Substitutions in a nanobody against a TNase-like protein

The target is a TNase-like domain-containing protein from unclassified Candidatus Saccharibacteria.

Target sequence: MNGKQEKIRFIGVDTPETHKPNTPVQCYGPAAAAFTKNTIGSQRVRLGSDSLSTDRDRYGRLLRYVYLQDGTFLNERLVSEGYAFYYPYFPFTKSDQFSADQQAAMAAHRGLWGNCQPTPTDKGGWISNNQG

Starting nanobody, numbered sequentially rather than by an antibody scheme: DVQLVESGGGVVQPGGSLRLSCVASGYTGSFDYMGWYRQAPGKEREKVAHINFNGSTHYADSAKGRFTISRDESKNTVYLQMNSLRPEDTAAYYCRAGSMELRAMYWGQGTLVTVSS

All structures and outcomes here are computed predictions rather than measurements, and real binding may differ.

Is the binder predicted to bind better with S30D+A104G, where its S30 makes a backbone hydrogen bond to target R58 and its A104 rests on target K123? No, about the same, so the starting design remains the running best. D30 adds a salt bridge to R58, while G104 only grazes K123. A gain and a loss may cancel, or neither may matter much.

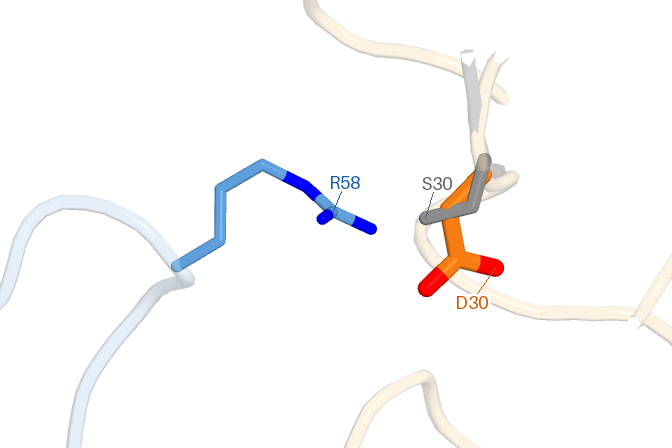
S30D beside target R58, with the old side chain gray, the new one orange and the target blue. These views use one predicted model apiece and draw its polar contacts as dashes; the discussion ignores those that don't recur across predictions.

In what direction, if any, would F53L+N54E+S56G move predicted binding, given that binder F53 lies against target T54, D57 and R58, while binder N54 touches T54 and binder S56 just reaches it? Far downward. The binder can no longer be placed reliably. Losing the aromatic ring or adding an acid near target D57 could be responsible, but these effects cannot be separated.

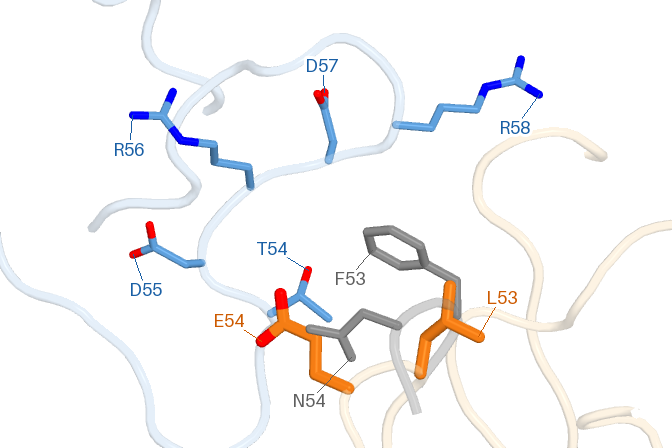
F53L+N54E with the target loop from T54 to R58.

Binder N52 hydrogen-bonds to the backbone of target L52 and touches target T54, binder F53 lies on the target's T54 to R58 loop, and binder S99 grazes target Y89. Does N52L+F53W+S99N tend to improve or spoil binding? It is predicted to improve it, and this design becomes the running best. Binder L52 trades the hydrogen bond for contact with target S53, T54, F90 and P91, and W53 spans target D57, R58 and F90. N99 stays peripheral, while binder M100 gains a backbone hydrogen bond to target Y87. Better nonpolar cover of F90 and P91 is a plausible reason, though no single substitution can take the credit.

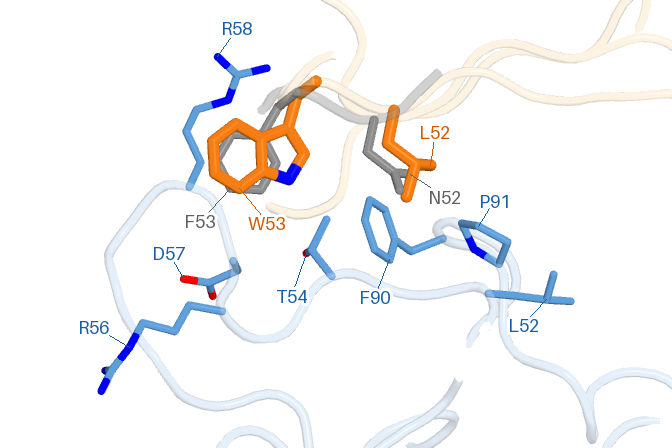
N52L+F53W among target T54, D57, R58, F90 and P91.

In the binder's CDR3, G98 skims target Y89, M100 contacts target R9, D57, Y87 and F90, and M105 touches Y89 and pairs its backbone with that of target K123. How does G98Q+M100E+M105F compare with the running best? Its predicted affinity falls short. Yet Q98 hydrogen-bonds to the Y89 backbone, E100 forms a salt bridge with R9, and F105 adds target P88 and G124. One possibility is that removing water from a carboxylate beside aromatic rings costs more than these contacts repay.

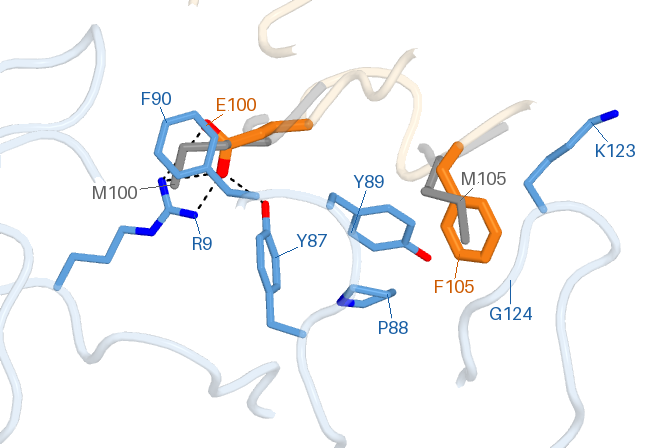
M100E+M105F with target R9, Y87, Y89, F90 and K123.

Does the binder do better with G98D alone, replacing the glycine that hardly reaches target Y89? Yes, predicted binding is better, and G98D is carried forward. D98 settles against Y89, binder R103 gains a backbone hydrogen bond to that tyrosine, and binder Y106 meets target K123. A short side chain probably fills a gap, and replacing glycine may also steady CDR3.

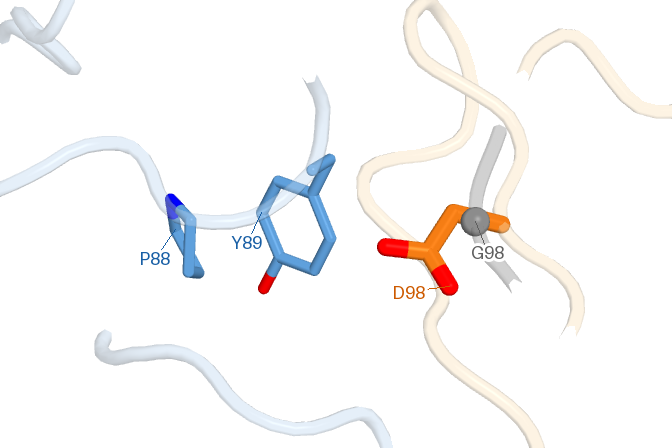
G98D beside target P88 and Y89.

Which way, if any, would W53R move binding, when the binder's tryptophan lies across target D57, R58 and F90? Steeply downward in the prediction, which offers no dependable arrangement of the complex. Arginine might pair with D57, but it would also bring a positive charge near R58 and remove a broad ring. That ring seems to be an anchor.

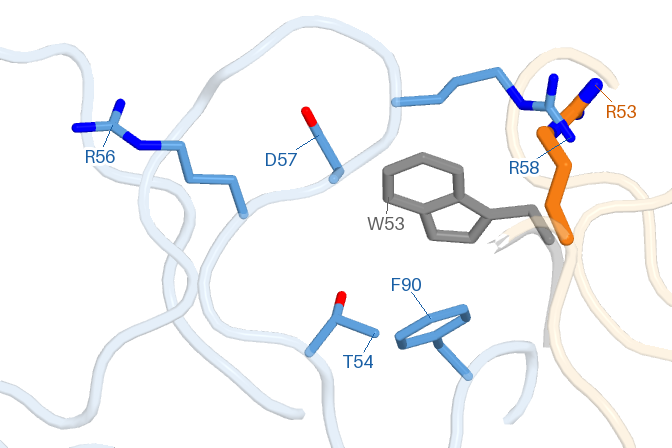
W53R laid onto the earlier design's pose, with target D57, R58 and F90.

Binder L52 sits against target F90 and P91, so would L52F tend to help or harm binding? It is expected to harm it. The phenylalanine keeps both contacts and also reaches target L52, S53 and T54, so the contacts do not explain the loss. The rigid ring may be too bulky for a space that leucine fits.

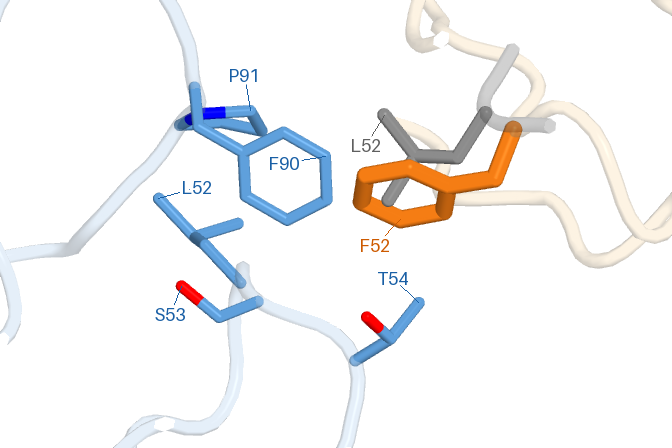
Binder L52F among target L52, S53, T54, F90 and P91.

How does D98M+M100D compare with the running best, in which binder D98 touches target Y89 and binder M100 lies among target R9, D57, Y87 and F90? It falls far short in predicted affinity. M98 still touches Y89. D100 makes a salt bridge to R9 and a hydrogen bond to Y87 but gives up methionine's packing, and binder E101 loses its salt bridge to target R61. Both designs with an acid at 100 fare poorly, suggesting a need for a nonpolar chain, although neither isolates that change.

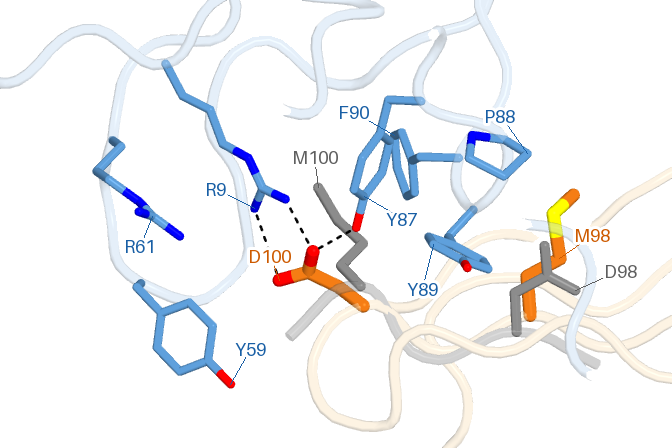
D98M+M100D with target R9, R61, Y87, Y89 and F90.

Binder H50 contacts target P91, and binder N54 only brushes target T54. Is binding better with H50I+N54T? No, it is predicted to be worse. I50 touches target L52 as well as P91, and the new threonine rests on target T54. These added contacts leave the decline unexplained, though two beta-branched residues might strain CDR2.

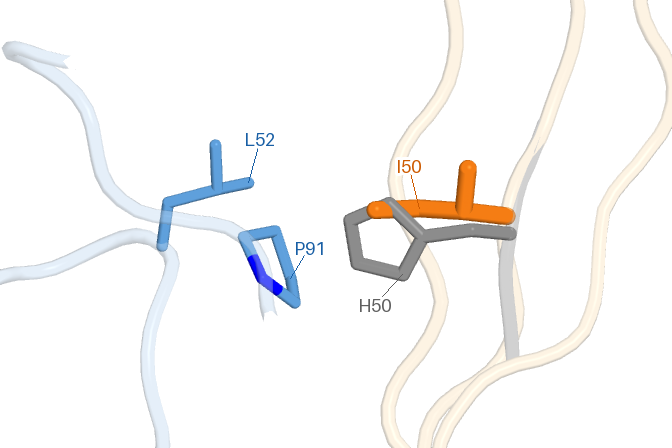
H50I beside target L52 and P91.

In what direction, if any, would D98N move binding, by neutralizing the binder aspartate that rests on target Y89? Predicted binding stays about level, and the running best keeps D98. N98 holds the same contact and adds a hydrogen bond to the Y89 backbone. The benefit over glycine therefore seems to come from a side chain of this size, with the charge mattering little.

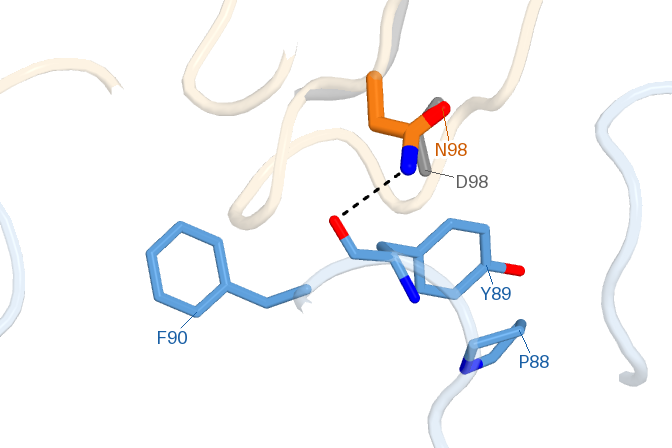
D98N with target P88, Y89 and F90.

Binder R103 forms a salt bridge with target D14 and leans on target Y89, while binder M105 lies on target P88 and Y89. Does R103K+M105F tend to improve or spoil binding? It is predicted to spoil it badly. K103 keeps the salt bridge and F105 keeps the backbone bond to target K123, so the contacts show no clear cause. Arginine's flat guanidinium group or methionine's flexibility may be needed.

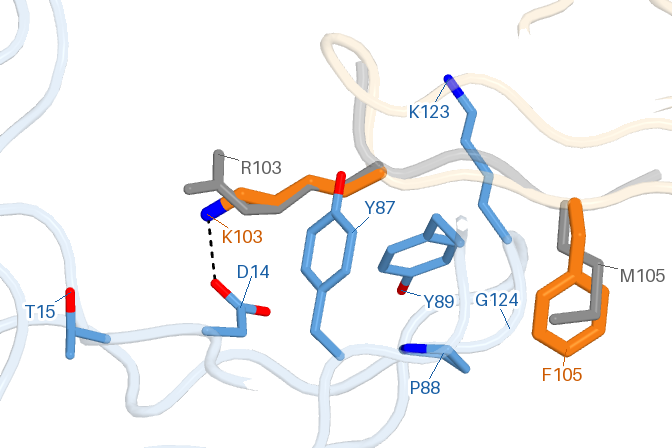
R103K+M105F with target D14, P88, Y89 and K123.

How does N54Y measure up to the running best, whose N54 scarcely meets target T54? Its computed affinity is far lower, and no trustworthy binding geometry emerges. A lightly contacting position does not necessarily have room to spare. Tyrosine may crowd the target, or asparagine may support the CDR2 turn, which would fit the losses in the designs carrying glutamate or threonine here.

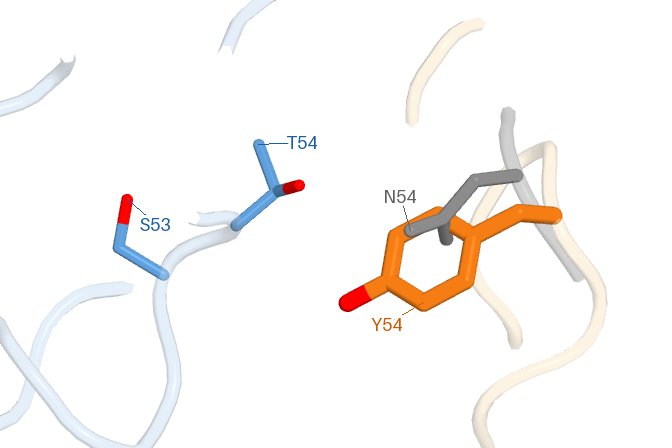
N54Y beside target S53 and T54.

In the binder's CDR1, S30 now only grazes target R58, and F31 makes a backbone hydrogen bond to it. Does S30G+F31W bind better? Yes, according to the prediction, and it becomes the running best. Neither new residue has much contact with R58, but binder G29 now supplies the backbone hydrogen bond and binder D32 packs against the arginine. The gain is probably indirect, through a reshaped loop, and could come from either substitution.

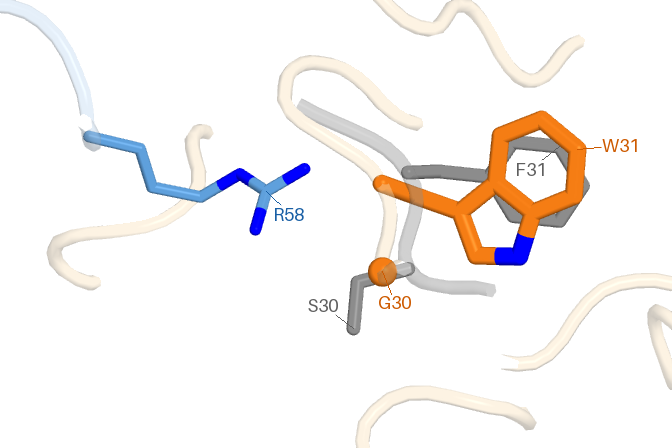
S30G+F31W beside target R58.

Where would G29Q+G30W take binding, given that binder G29 hydrogen-bonds through its backbone to target R58 and binder G30 lightly touches it? Downward, in the model. W30 lies against R58, but Q29 has no stable contact and binder D32 loses its packing on the arginine. One or both glycines may allow a loop shape that these larger residues disturb.

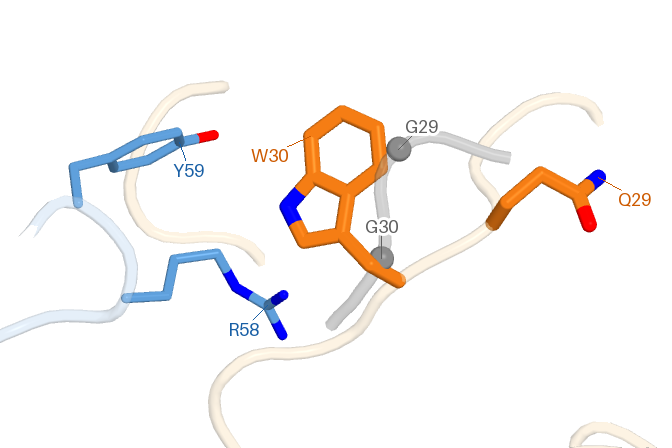
G29Q+G30W with target R58 and Y59.

Would G30P+Y33I tend to strengthen or weaken binding, with binder G30 at the edge of target R58 and binder Y33 against target P91? It is predicted to weaken it greatly. P30 touches R58 and I33 still meets P91, but the hydrogen bond from binder G29 disappears. Proline may lock the loop unfavorably, and isoleucine may be a poor replacement for a ring against P91.

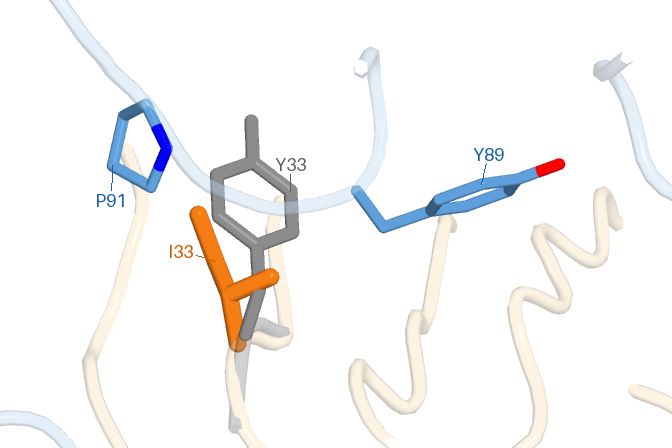
Y33I beside target Y89 and P91.

Binder W53 covers target D57, R58 and F90, and binder D98 rests on target Y89. How does W53F+D98G, which restores two starting residues, compare with the running best? It falls far below it in predicted affinity. F53 still reaches the same residues, but G98 almost loses Y89, and the hydrogen bonds from binder G29 to target R58 and binder R96 to target P88 vanish. Glycine likely explains part of the loss, given the earlier gain from G98D alone, and the smaller ring may add to it.

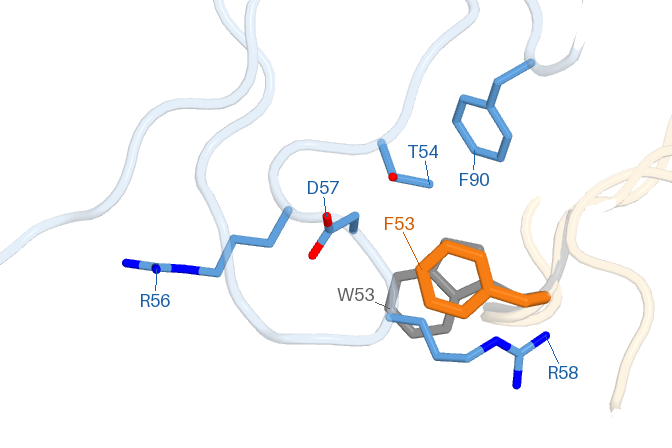
W53F with target T54, D57, R58 and F90.

Binder H50 touches target L52 and P91, binder L52 touches target F90 and P91, and binder W53 touches target D57, R58 and F90. Is binding better with H50M+L52F+W53H? No, it is predicted to be much worse, and the binder's placement becomes uncertain. L52F is already unfavorable alone, and shrinking the neighboring ring probably weakens the same patch further.

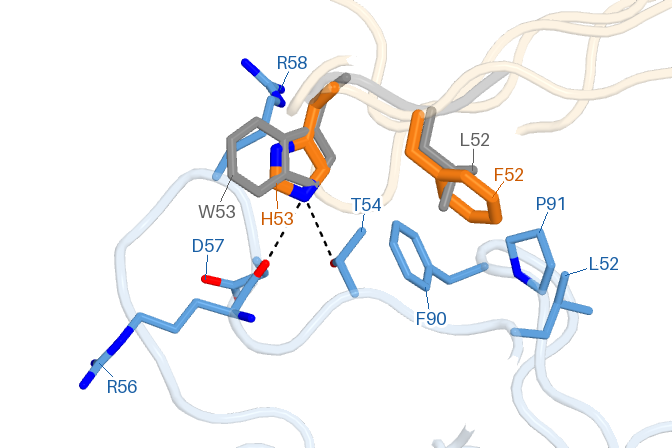
Binder L52F+W53H among target D57, R58, F90 and P91.

Binder D32 forms a salt bridge with target R58 and touches target F90, binder R96 hydrogen-bonds to the backbone of target P88, and binder A104 meets target K123. In what direction, if any, would D32Y+R96F+A104V move binding? Sharply downward in the prediction, with the binder shifting on the target. Y32 hydrogen-bonds to the backbones of target R56 and D57, F96 lies on target F90 and P91, and V104 stays on K123. Binder Y33 and H50 both leave P91. The two charged residues may help set the binder's orientation in a way that aromatic replacements cannot.

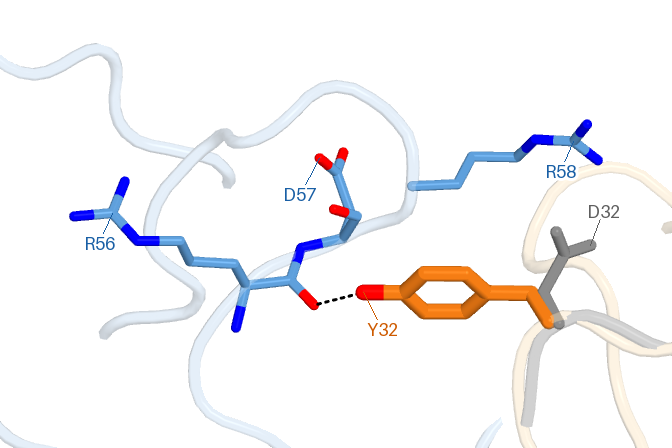
D32Y near target R56, D57 and R58, with the old binder laid onto the new pose.

The best design overall carries S30G+F31W+N52L+F53W+G98D+S99N. It is predicted to bind far better than the starting design, and its interface is modelled with confidence.

Final sequence: DVQLVESGGGVVQPGGSLRLSCVASGYTGGWDYMGWYRQAPGKEREKVAHILWNGSTHYADSAKGRFTISRDESKNTVYLQMNSLRPEDTAAYYCRADNMELRAMYWGQGTLVTVSS

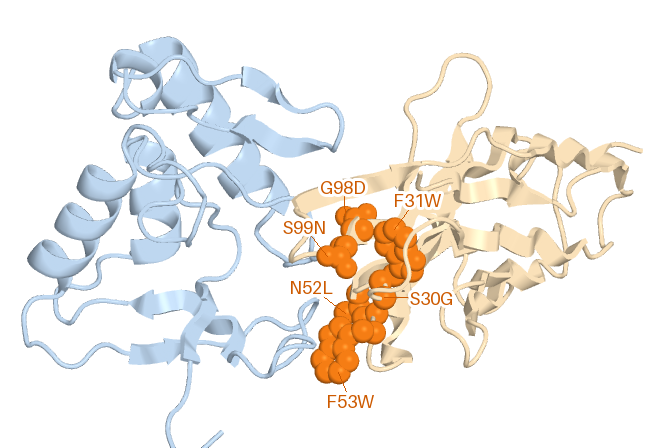
The whole final complex, with the target pale blue, the binder pale orange and side chains that differ from the start as orange spheres.

The predictions favor a binder that covers the target's ring-rich stretch from Y87 to P91 while holding target R58. In the binder's CDR2, that means leucine at 52 and tryptophan at 53, with H50 and N54 retained. In its CDR1, they favor D32 for the salt bridge to R58, Y33 against P91, and glycines at 29 and 30 followed by W31, an arrangement that presents the backbone to R58.

In the binder's CDR3, they favor a short polar residue at 98, either aspartate or asparagine, against target Y89, and flexible nonpolar methionines at 100 and 105. Around these, binder R96 bonds to the target P88 backbone, binder E101 pairs with target R61, and binder R103 pairs with target D14. The evidence is firmest at binder positions 52, 53, 54 and 98, where substitutions appear alone. Elsewhere it rests on combined changes or on modelled contacts.

The predictions argue against a bulky ring at binder position 52 or 54, arginine at 53 and glycine at 98. Less directly, they argue against acids at 100, phenylalanine at 105, proline or tryptophan at 30, and replacing the binder's D32, R96 or R103. Extra contacts alone are a poor guide on this target, since several designs gain them and still lose predicted affinity.